# Varying an antibody against leucyl/phenylalanyl-tRNA–protein transferase

A proline on one of the target's helices sat ringed by aromatic side chains from both chains of the starting antibody Fv. That target was leucyl/phenylalanyl-tRNA–protein transferase (aat) from Deinococcus radiodurans. All structures and binding effects described here were predicted by computation, and none was measured.

Target sequence: MLAHMPAARTFLQHPDPLTREIAEGYAGGSFLMDNGDGLRWYGVPGRALVPLTEDAGLHVARRMRRELKHFRPSVDLAFDEVIAGCRGHLPGSPERDGEWISDELVEIYQHLHTTGLAHSFEVWQGDELAGGVLGLALGGAFIAESKFHRLTNGSKAALIHLAEHLDRQGFALLDAQIQNPHLATLGVYEVTDKEYRRLLRRALALDVEL

Starting antibody: VH: QVQLQESGPGLVKPSQTLSLTCSFSGFSLSTEGVGVGWIRQPSGKGLEWLAYIFWEDEFAYNPSLKSRLTISKDTSKNQVSLKITSVTAADTAVYFCARDLESDLLGWPEFDYWGQGTLVTVSS VL: DIQMTQSTSSLSASVGDRVTITCRASQGISNYLSWYQQKPGKAVKLLIYKASTLQSGVPSRFSGSGSGTDYTLTISSLQQEDFATYFCQQYYLWPYTFGQGTKLEIK

Folding the sequences together gives this model.
Amino acid sequence: MLAHMPAARTFLQHPDPLTREIAEGYAGGSFLMDNGDGLRWYGVPGRALVPLTEDAGLHVARRMRRELKHFRPSVDLAFDEVIAGCRGHLPGSPERDGEWISDELVEIYQHLHTTGLAHSFEVWQGDELAGGVLGLALGGAFIAESKFHRLTNGSKAALIHLAEHLDRQGFALLDAQIQNPHLATLGVYEVTDKEYRRLLRRALALDVEL
Amino acid sequence: QVQLQESGPGLVKPSQTLSLTCSFSGFSLSTEGVGVGWIRQPSGKGLEWLAYIFWEDEFAYNPSLKSRLTISKDTSKNQVSLKITSVTAADTAVYFCARDLESDLLGWPEFDYWGQGTLVTVSS
Amino acid sequence: DIQMTQSTSSLSASVGDRVTITCRASQGISNYLSWYQQKPGKAVKLLIYKASTLQSGVPSRFSGSGSGTDYTLTISSLQQEDFATYFCQQYYLWPYTFGQGTKLEIK
Repeated sequence: MLAHMPAARTFLQHPDPLTREIAEGYAGGSFLMDNGDGLRWYGVPGRALVPLTEDAGLHVARRMRRELKHFRPSVDLAFDEVIAGCRGHLPGSPERDGEWISDELVEIYQHLHTTGLAHSFEVWQGDELAGGVLGLALGGAFIAESKFHRLTNGSKAALIHLAEHLDRQGFALLDAQIQNPHLATLGVYEVTDKEYRRLLRRALALDVEL
Repeated sequence: QVQLQESGPGLVKPSQTLSLTCSFSGFSLSTEGVGVGWIRQPSGKGLEWLAYIFWEDEFAYNPSLKSRLTISKDTSKNQVSLKITSVTAADTAVYFCARDLESDLLGWPEFDYWGQGTLVTVSS
Repeated sequence: DIQMTQSTSSLSASVGDRVTITCRASQGISNYLSWYQQKPGKAVKLLIYKASTLQSGVPSRFSGSGSGTDYTLTISSLQQEDFATYFCQQYYLWPYTFGQGTKLEIK
């Protein structure tokens, strides 16, 4: 019944109650985490946004631009493997992460993947999964939940390829949620929560697909 | 074994440039997600981070000090350098370097190994 | 910026004592908090991360607890080698910030 609705309304009015609840939370500017005391909705005073193009502020070093050619992007080809990588369950994954992606949250992501809200974005070198991004696509907004790498520059390549893909598809917003020094090197910038909610509402009105 | 050690001039005059070197072993800055951070501790005060440098020459600075900081690395020598220009007495501190492990893209640093620190005094 | 406050700058205790050291954040930090041990002339040592996870190689007498804005480091039975300065650090939001430290001294 909802197959012909714009993507954001498809999820906000989805017959599955869990998909509707999650979509409503993210559309309101919150995000889910499990920091050891169960699933909770979080917000931050400064929301981290990834520019989609170099003209908009995405910083891609010349050396990195050349290396991007060796990473082949894809969408939704290895969803479970991307989740496992983001949890540190693949060889070469970093340790010492206080894991916020609980077993319960994994089950939620897997469910949302079956309903079309959650996605994986992959980058490959040959047949090897080099890195990826786990996130939600809601209208013209992509909310990046987590990323990982198995090969050098895999996570950076995944994020840059994702930004360029989203630009080609007509997305308006790539949301990295919480700023950090690594993201800052790519030109990621913060906006206030009020400005984020304004930008999000505009992005949610777009009829685009990942 | 992971080890880091700071070296610096000990004494620097106001308005000069402070130069620091972090020498490390037991890991490589060529590994994605690995970085080295500089942190300082003024006498009787808390720690203040200054700069990070990551693999592939990516770096970030504390915004309040950005115009005065330059960080660089020599991966082949396992060294990271920090320069602070136009120093004043407020820059007197013990300076530490530490390994920074980023656990994911949206990740949070863990400074798991630190150097012993080197005291720098800014005085006439 | 998130300010980290350790209200006690110095604390005296004896070997065998149970000691608690507190840290308060100016806003919620969702357990993204580390505890460090600092001794003069020695490398700073990570003890606890994510508020309660013990770093590999750290004795089990150390533990961390807390949530929201209020966090504690506990040493269940103080040993001679535990006399040091202890710092908390939040790593929830950039820029990451530290408490000013609590010096644990022999009574």

Numbering runs sequentially along each chain, without an antibody numbering scheme. Residues labelled heavy or light belong to the antibody, and all others to the target. The starting antibody served as the first lead.

Design 1. Histidine in place of heavy Ser103, asparagine in place of heavy Gly107 and tryptophan in place of light Gln27 were together predicted to be neutral. In CDR-H3, the histidine met the target's Leu90 and Trp100, while the asparagine gave up glycine's backbone hydrogen bond to Asn180. The tryptophan, in CDR-L1, rested against Pro45, but the pose shifted and light Tyr32 lost hold of Asn35. Gains and losses may have cancelled, and the lead was unchanged.

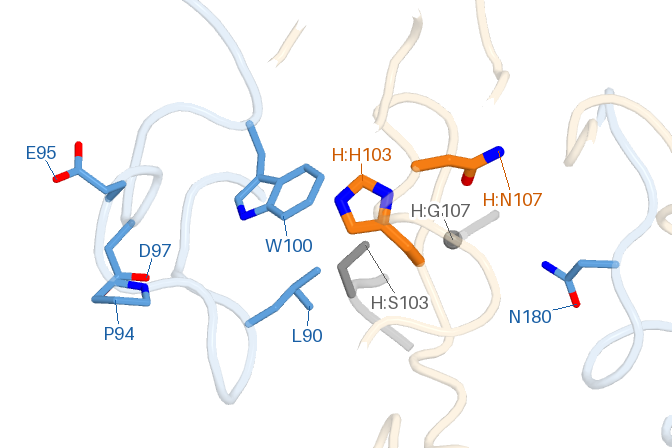
Histidine at heavy 103 and asparagine at heavy 107 near Leu90, Trp100 and Asn180, with old side chains gray, new ones orange and target residues blue. Only one of the repeated predictions is pictured each time, with dashes for its possible hydrogen bonds; the text counts only contacts that most of the models share.

Design 2. With serine in place of heavy Glu56, leucine in place of heavy Phe59 and lysine in place of heavy Ser103, the modelled interface deteriorated. The CDR-H2 glutamate had lain near the target's like-charged Glu67, and the other two residues had only grazed the surface. Removing a repulsion might have been expected to help, but no reliable pose emerged to explain the result.

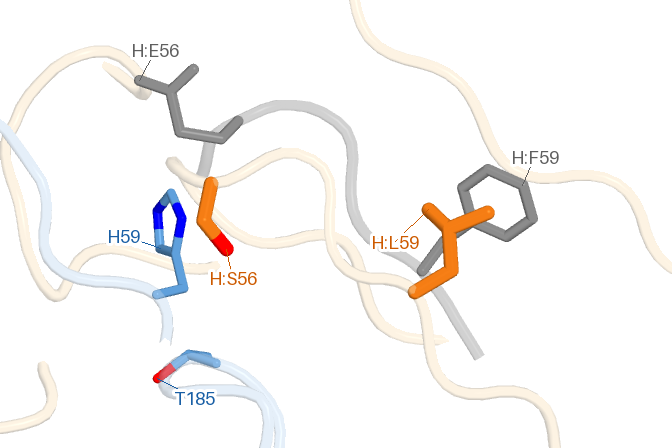
Serine at heavy 56 and leucine at heavy 59 with target His59 and Thr185, the old binder overlaid on the new pose.

Design 3. Histidine in place of heavy Glu32, phenylalanine in place of heavy Ser103 and tyrosine in place of light Lys50 were predicted to be deleterious. The CDR-H1 glutamate had hydrogen-bonded to the target backbone from Asn153 to Ser155, and the CDR-L2 lysine to Asn35. Losing those polar partners may have hurt, though the new pose was too uncertain to tell.

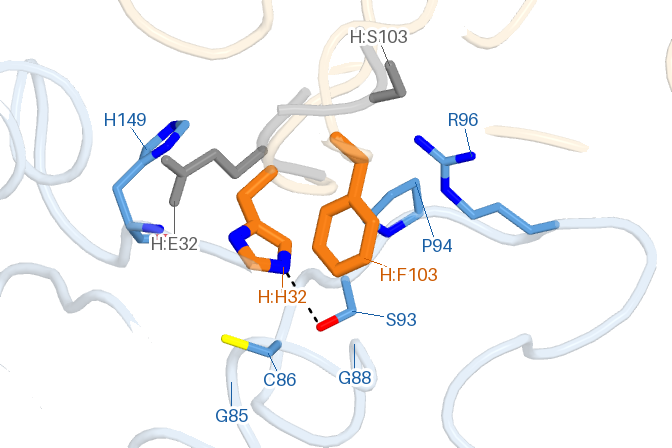
Histidine at heavy 32 and phenylalanine at heavy 103 with target Pro94, Arg96 and His149, the old binder overlaid on the new pose.

Design 4. With lysine in place of heavy Phe59, serine in place of heavy Ala60 and tyrosine in place of heavy Ser103, the modelled interface improved greatly. The tyrosine lay against the target's Pro94 and Arg96, plausibly filling space that serine could not. At heavy 60, a nonpolar contact with Pro181 became a hydrogen bond to its backbone, while heavy 59 still only brushed Thr185. No substitution could be credited alone, and all three were carried forward as the current lead.

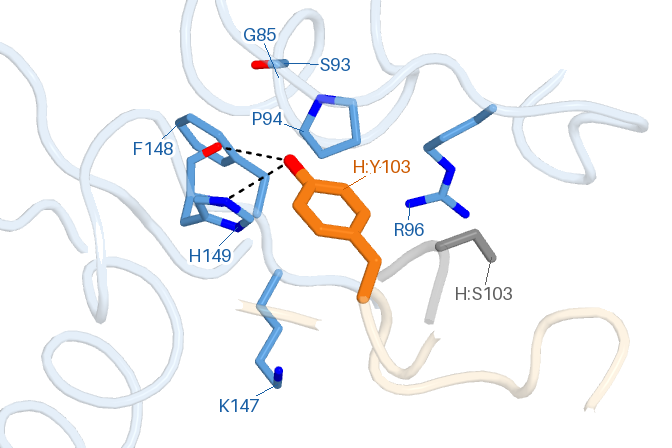
Tyrosine at heavy 103 with target Pro94, Arg96 and His149.

Design 5. Phenylalanine in place of light Trp94 was predicted to be strongly deleterious. This CDR-L3 tryptophan had covered the target's Gln179, Asn180, Pro181 and Ala184. The variant could not be placed reliably, but its smaller ring probably spanned that patch less well.

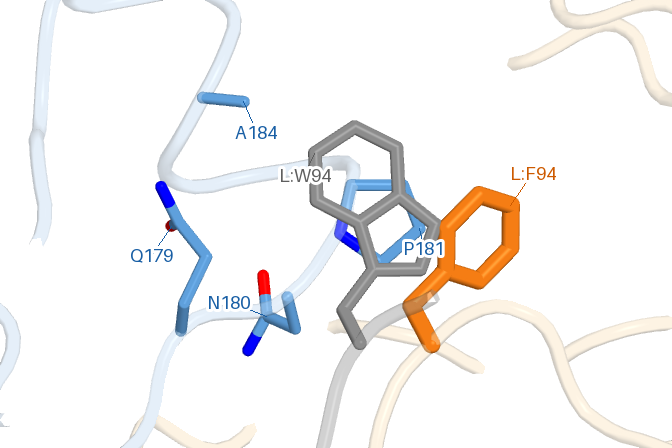
Phenylalanine at light 94 with target Gln179, Asn180, Pro181 and Ala184.

Design 6. Phenylalanine returned in place of heavy Lys59 and alanine in place of heavy Ser60, alongside glutamate in place of heavy Asp104, and the modelled interface deteriorated sharply. The serine had hydrogen-bonded to the backbone of Pro181, and the CDR-H3 aspartate to Trp100. Without a dependable structure or separate tests, the effects of the reversions and the longer acid could not be told apart.

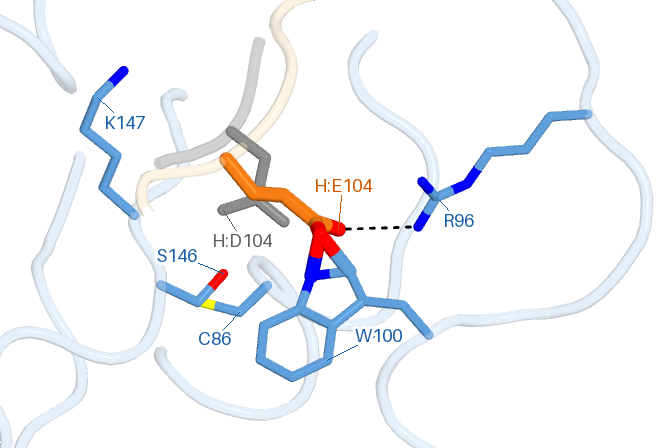
Glutamate at heavy 104 with target Arg96, Trp100 and Ser146.

Design 7. Arginine in place of heavy Leu106 was predicted to be strongly beneficial. This CDR-H3 leucine had touched the target's Met33, Trp100 and Ile178. Arginine kept the first two, reached Phe31, and formed both a salt bridge with Glu145 and a hydrogen bond to its backbone. Its long stem and charged tip apparently suited a greasy patch with an acid beside it. This design became the current lead.

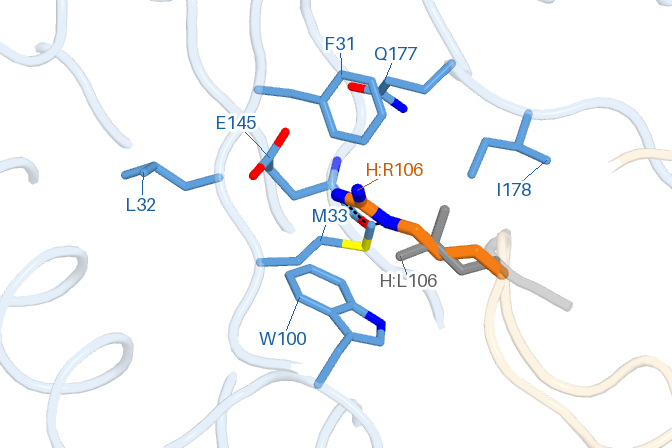
Arginine at heavy 106 with target Phe31, Met33, Trp100 and Glu145.

Design 8. Asparagine in place of heavy Phe54 made the modelled interface deteriorate badly. The CDR-H2 ring had leaned on the target's Pro181, His182 and Thr185. A small polar amide was presumably a poor replacement for that broad surface, although the new binding geometry remained unresolved.

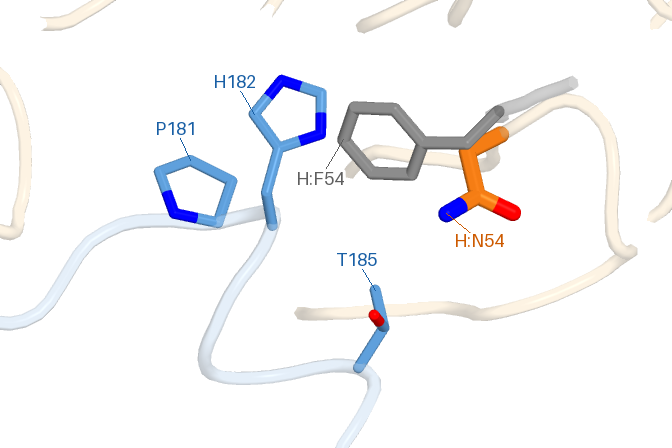
Asparagine at heavy 54 with target Pro181, His182 and Thr185.

Design 9. Glutamine in place of heavy Glu32, paired with histidine in place of heavy Trp108, was predicted to be highly deleterious. Glutamate had hydrogen-bonded along the target backbone from Asn153 to Lys156, at the start of a helix, where negative charge is generally welcome. Of those bonds, glutamine kept only the one to Asn153. The histidine bonded to Asp97, whereas tryptophan had lacked a steady partner. The lost backbone bonds were a possible cause, but neither substitution was tested alone.

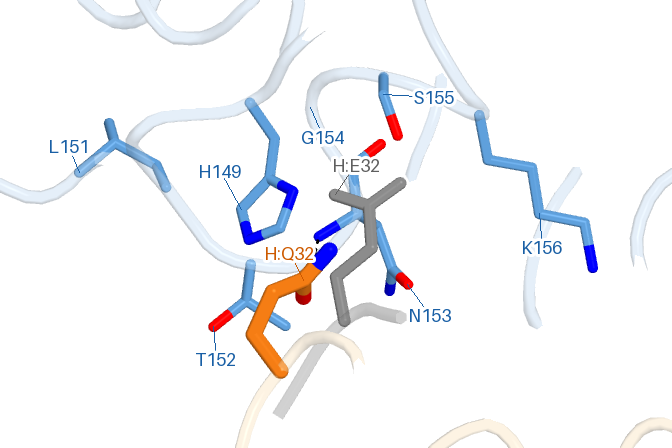
Glutamine at heavy 32 with target His149 and Asn153 through Lys156.

Design 10. With arginine in place of light Trp94, the modelled interface deteriorated steeply. Arginine still lay along Gln179 to Pro181 and reached Glu190, but it left Ala184, and heavy Ser60 lost its bond to Pro181. Together with design 5, this suggested that the site favored tryptophan's broad, flat ring system.

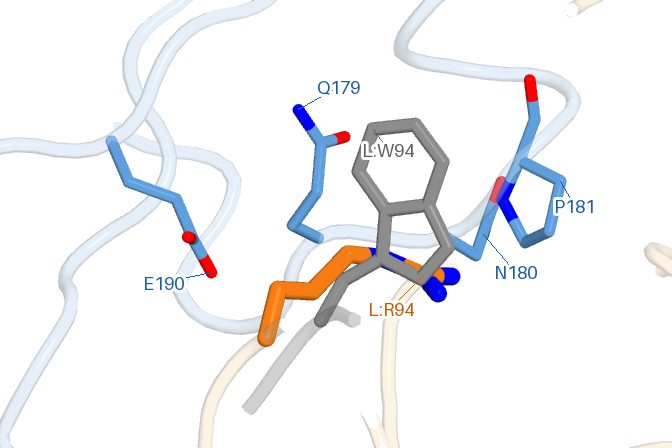
Arginine at light 94 with target Gln179, Pro181 and Glu190, the old binder overlaid on the new pose.

Design 11. Tyrosine in place of heavy Phe54 and lysine in place of light Leu93 were predicted to be slightly beneficial. Tyrosine kept a ring against Pro181 and His182, trading the Thr185 contact for a hydrogen bond to the His182 backbone. In CDR-L3, lysine left Val44, stayed against Pro45 and formed a salt bridge with Glu190. Either polar addition could have supplied the small gain, and both entered the current lead.

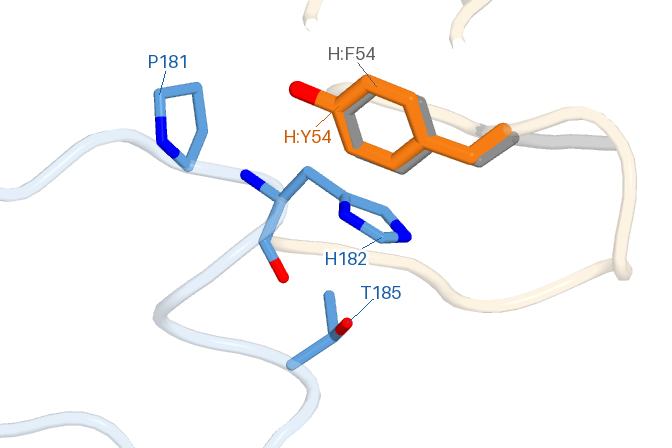
Tyrosine at heavy 54 with target Pro181, His182 and Thr185.

Design 12. Threonine in place of heavy Glu32 and leucine in place of heavy Ser60 left the modelled interface about as good as before. Threonine retained only the His149 contact and the bond to the Asn153 backbone. Leucine exchanged serine's hydrogen bond for nonpolar contact with Pro181 and Ala184. Either that compensated, or the glutamate mattered less than its bonds implied. The current lead stayed.

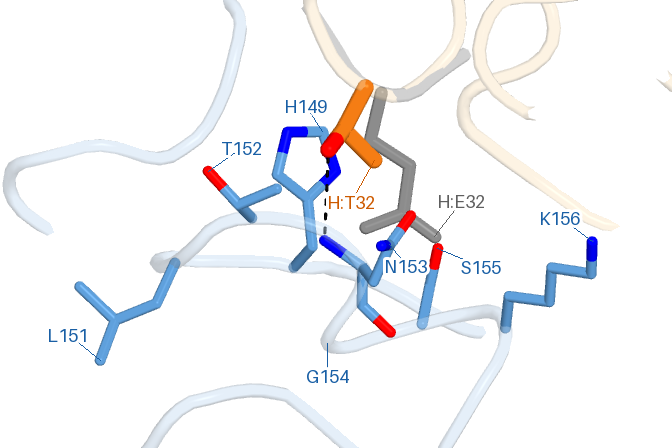
Threonine at heavy 32 with target His149 and Asn153 through Lys156.

Design 13. The prediction for alanine in place of heavy Tyr54 and tyrosine in place of light Ser30 was strongly deleterious. Alanine lost Pro181 and scarcely reached His182. The CDR-L1 tyrosine kept serine's contact with the target's Tyr42 and added a bond to the Gly43 backbone. Given design 8, the missing ring at heavy 54 was the likelier cause.

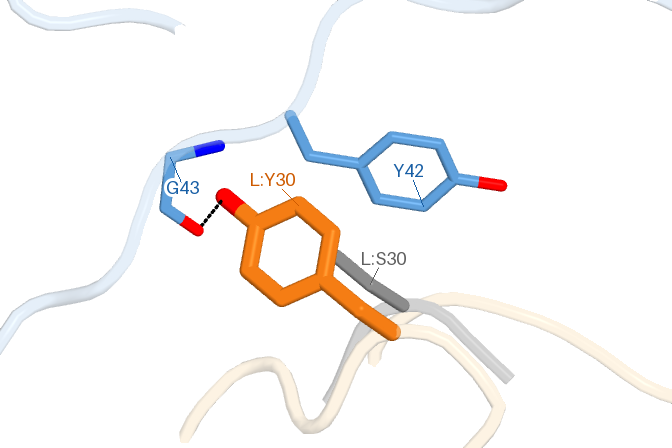
Tyrosine at light 30 with target Tyr42 and Gly43.

Design 14. With glutamine in place of heavy Glu32, phenylalanine in place of heavy Tyr52 and threonine in place of heavy Arg106, the modelled interface deteriorated severely. The substitutions removed the charge at the helix start, the hydroxyl of a ring touching Pro181, and the salt-bridge partner of Glu145. Design 7 made the arginine a reasonable suspect, but there was no trustworthy pose to inspect.

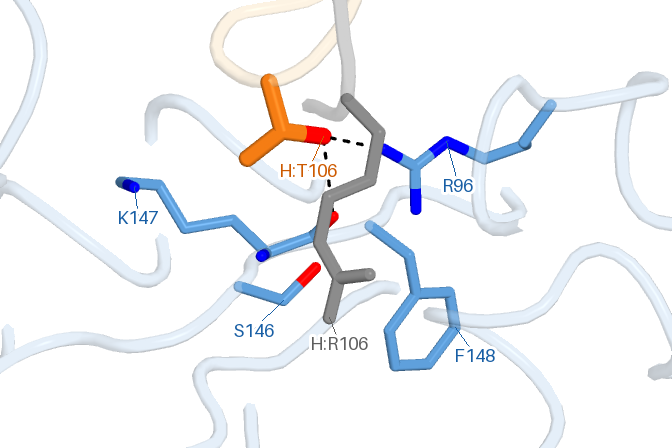
Threonine at heavy 106 with target Arg96, Ser146 and Lys147, the old binder overlaid on the new pose.

Design 11 was the best overall, with a confidently predicted interface that ranked far above the starting one. It carried heavy Tyr54, Lys59, Ser60, Tyr103 and Arg106, plus light Lys93.

Final antibody: VH: QVQLQESGPGLVKPSQTLSLTCSFSGFSLSTEGVGVGWIRQPSGKGLEWLAYIYWEDEKSYNPSLKSRLTISKDTSKNQVSLKITSVTAADTAVYFCARDLEYDLRGWPEFDYWGQGTLVTVSS VL: DIQMTQSTSSLSASVGDRVTITCRASQGISNYLSWYQQKPGKAVKLLIYKASTLQSGVPSRFSGSGSGTDYTLTISSLQQEDFATYFCQQYYKWPYTFGQGTKLEIK

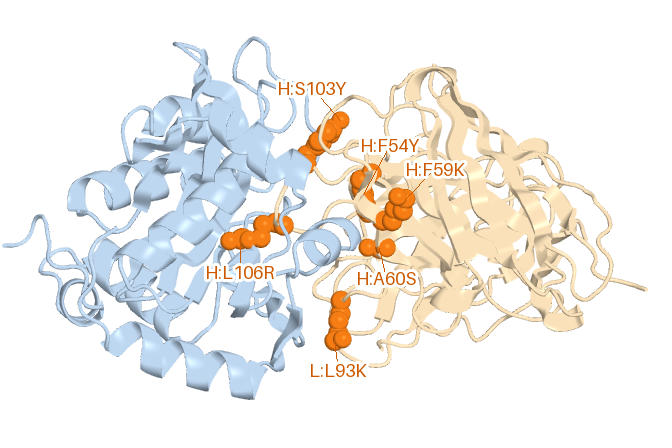
The final complex, with the target pale blue, the binder pale orange and side chains that differ from the start as orange spheres.

For this target, the predictions favored large aromatic side chains around Pro181: tryptophan at light 94, and tyrosine or phenylalanine at heavy 54. They also favored arginine at heavy 106, lying against Met33 and Trp100 while pairing with Glu145. Heavy Tyr103, heavy Ser60 and light Lys93 had support only in combinations, as did heavy Lys59, which hardly met the target. Glutamate at heavy 32 remained a sensible choice for the backbone around Gly154, although threonine was tolerated alongside leucine at heavy 60. The changes to avoid, by these predictions, were removing the ring at heavy 54, putting phenylalanine or arginine at light 94, and giving up the long, positive side chain at heavy 106.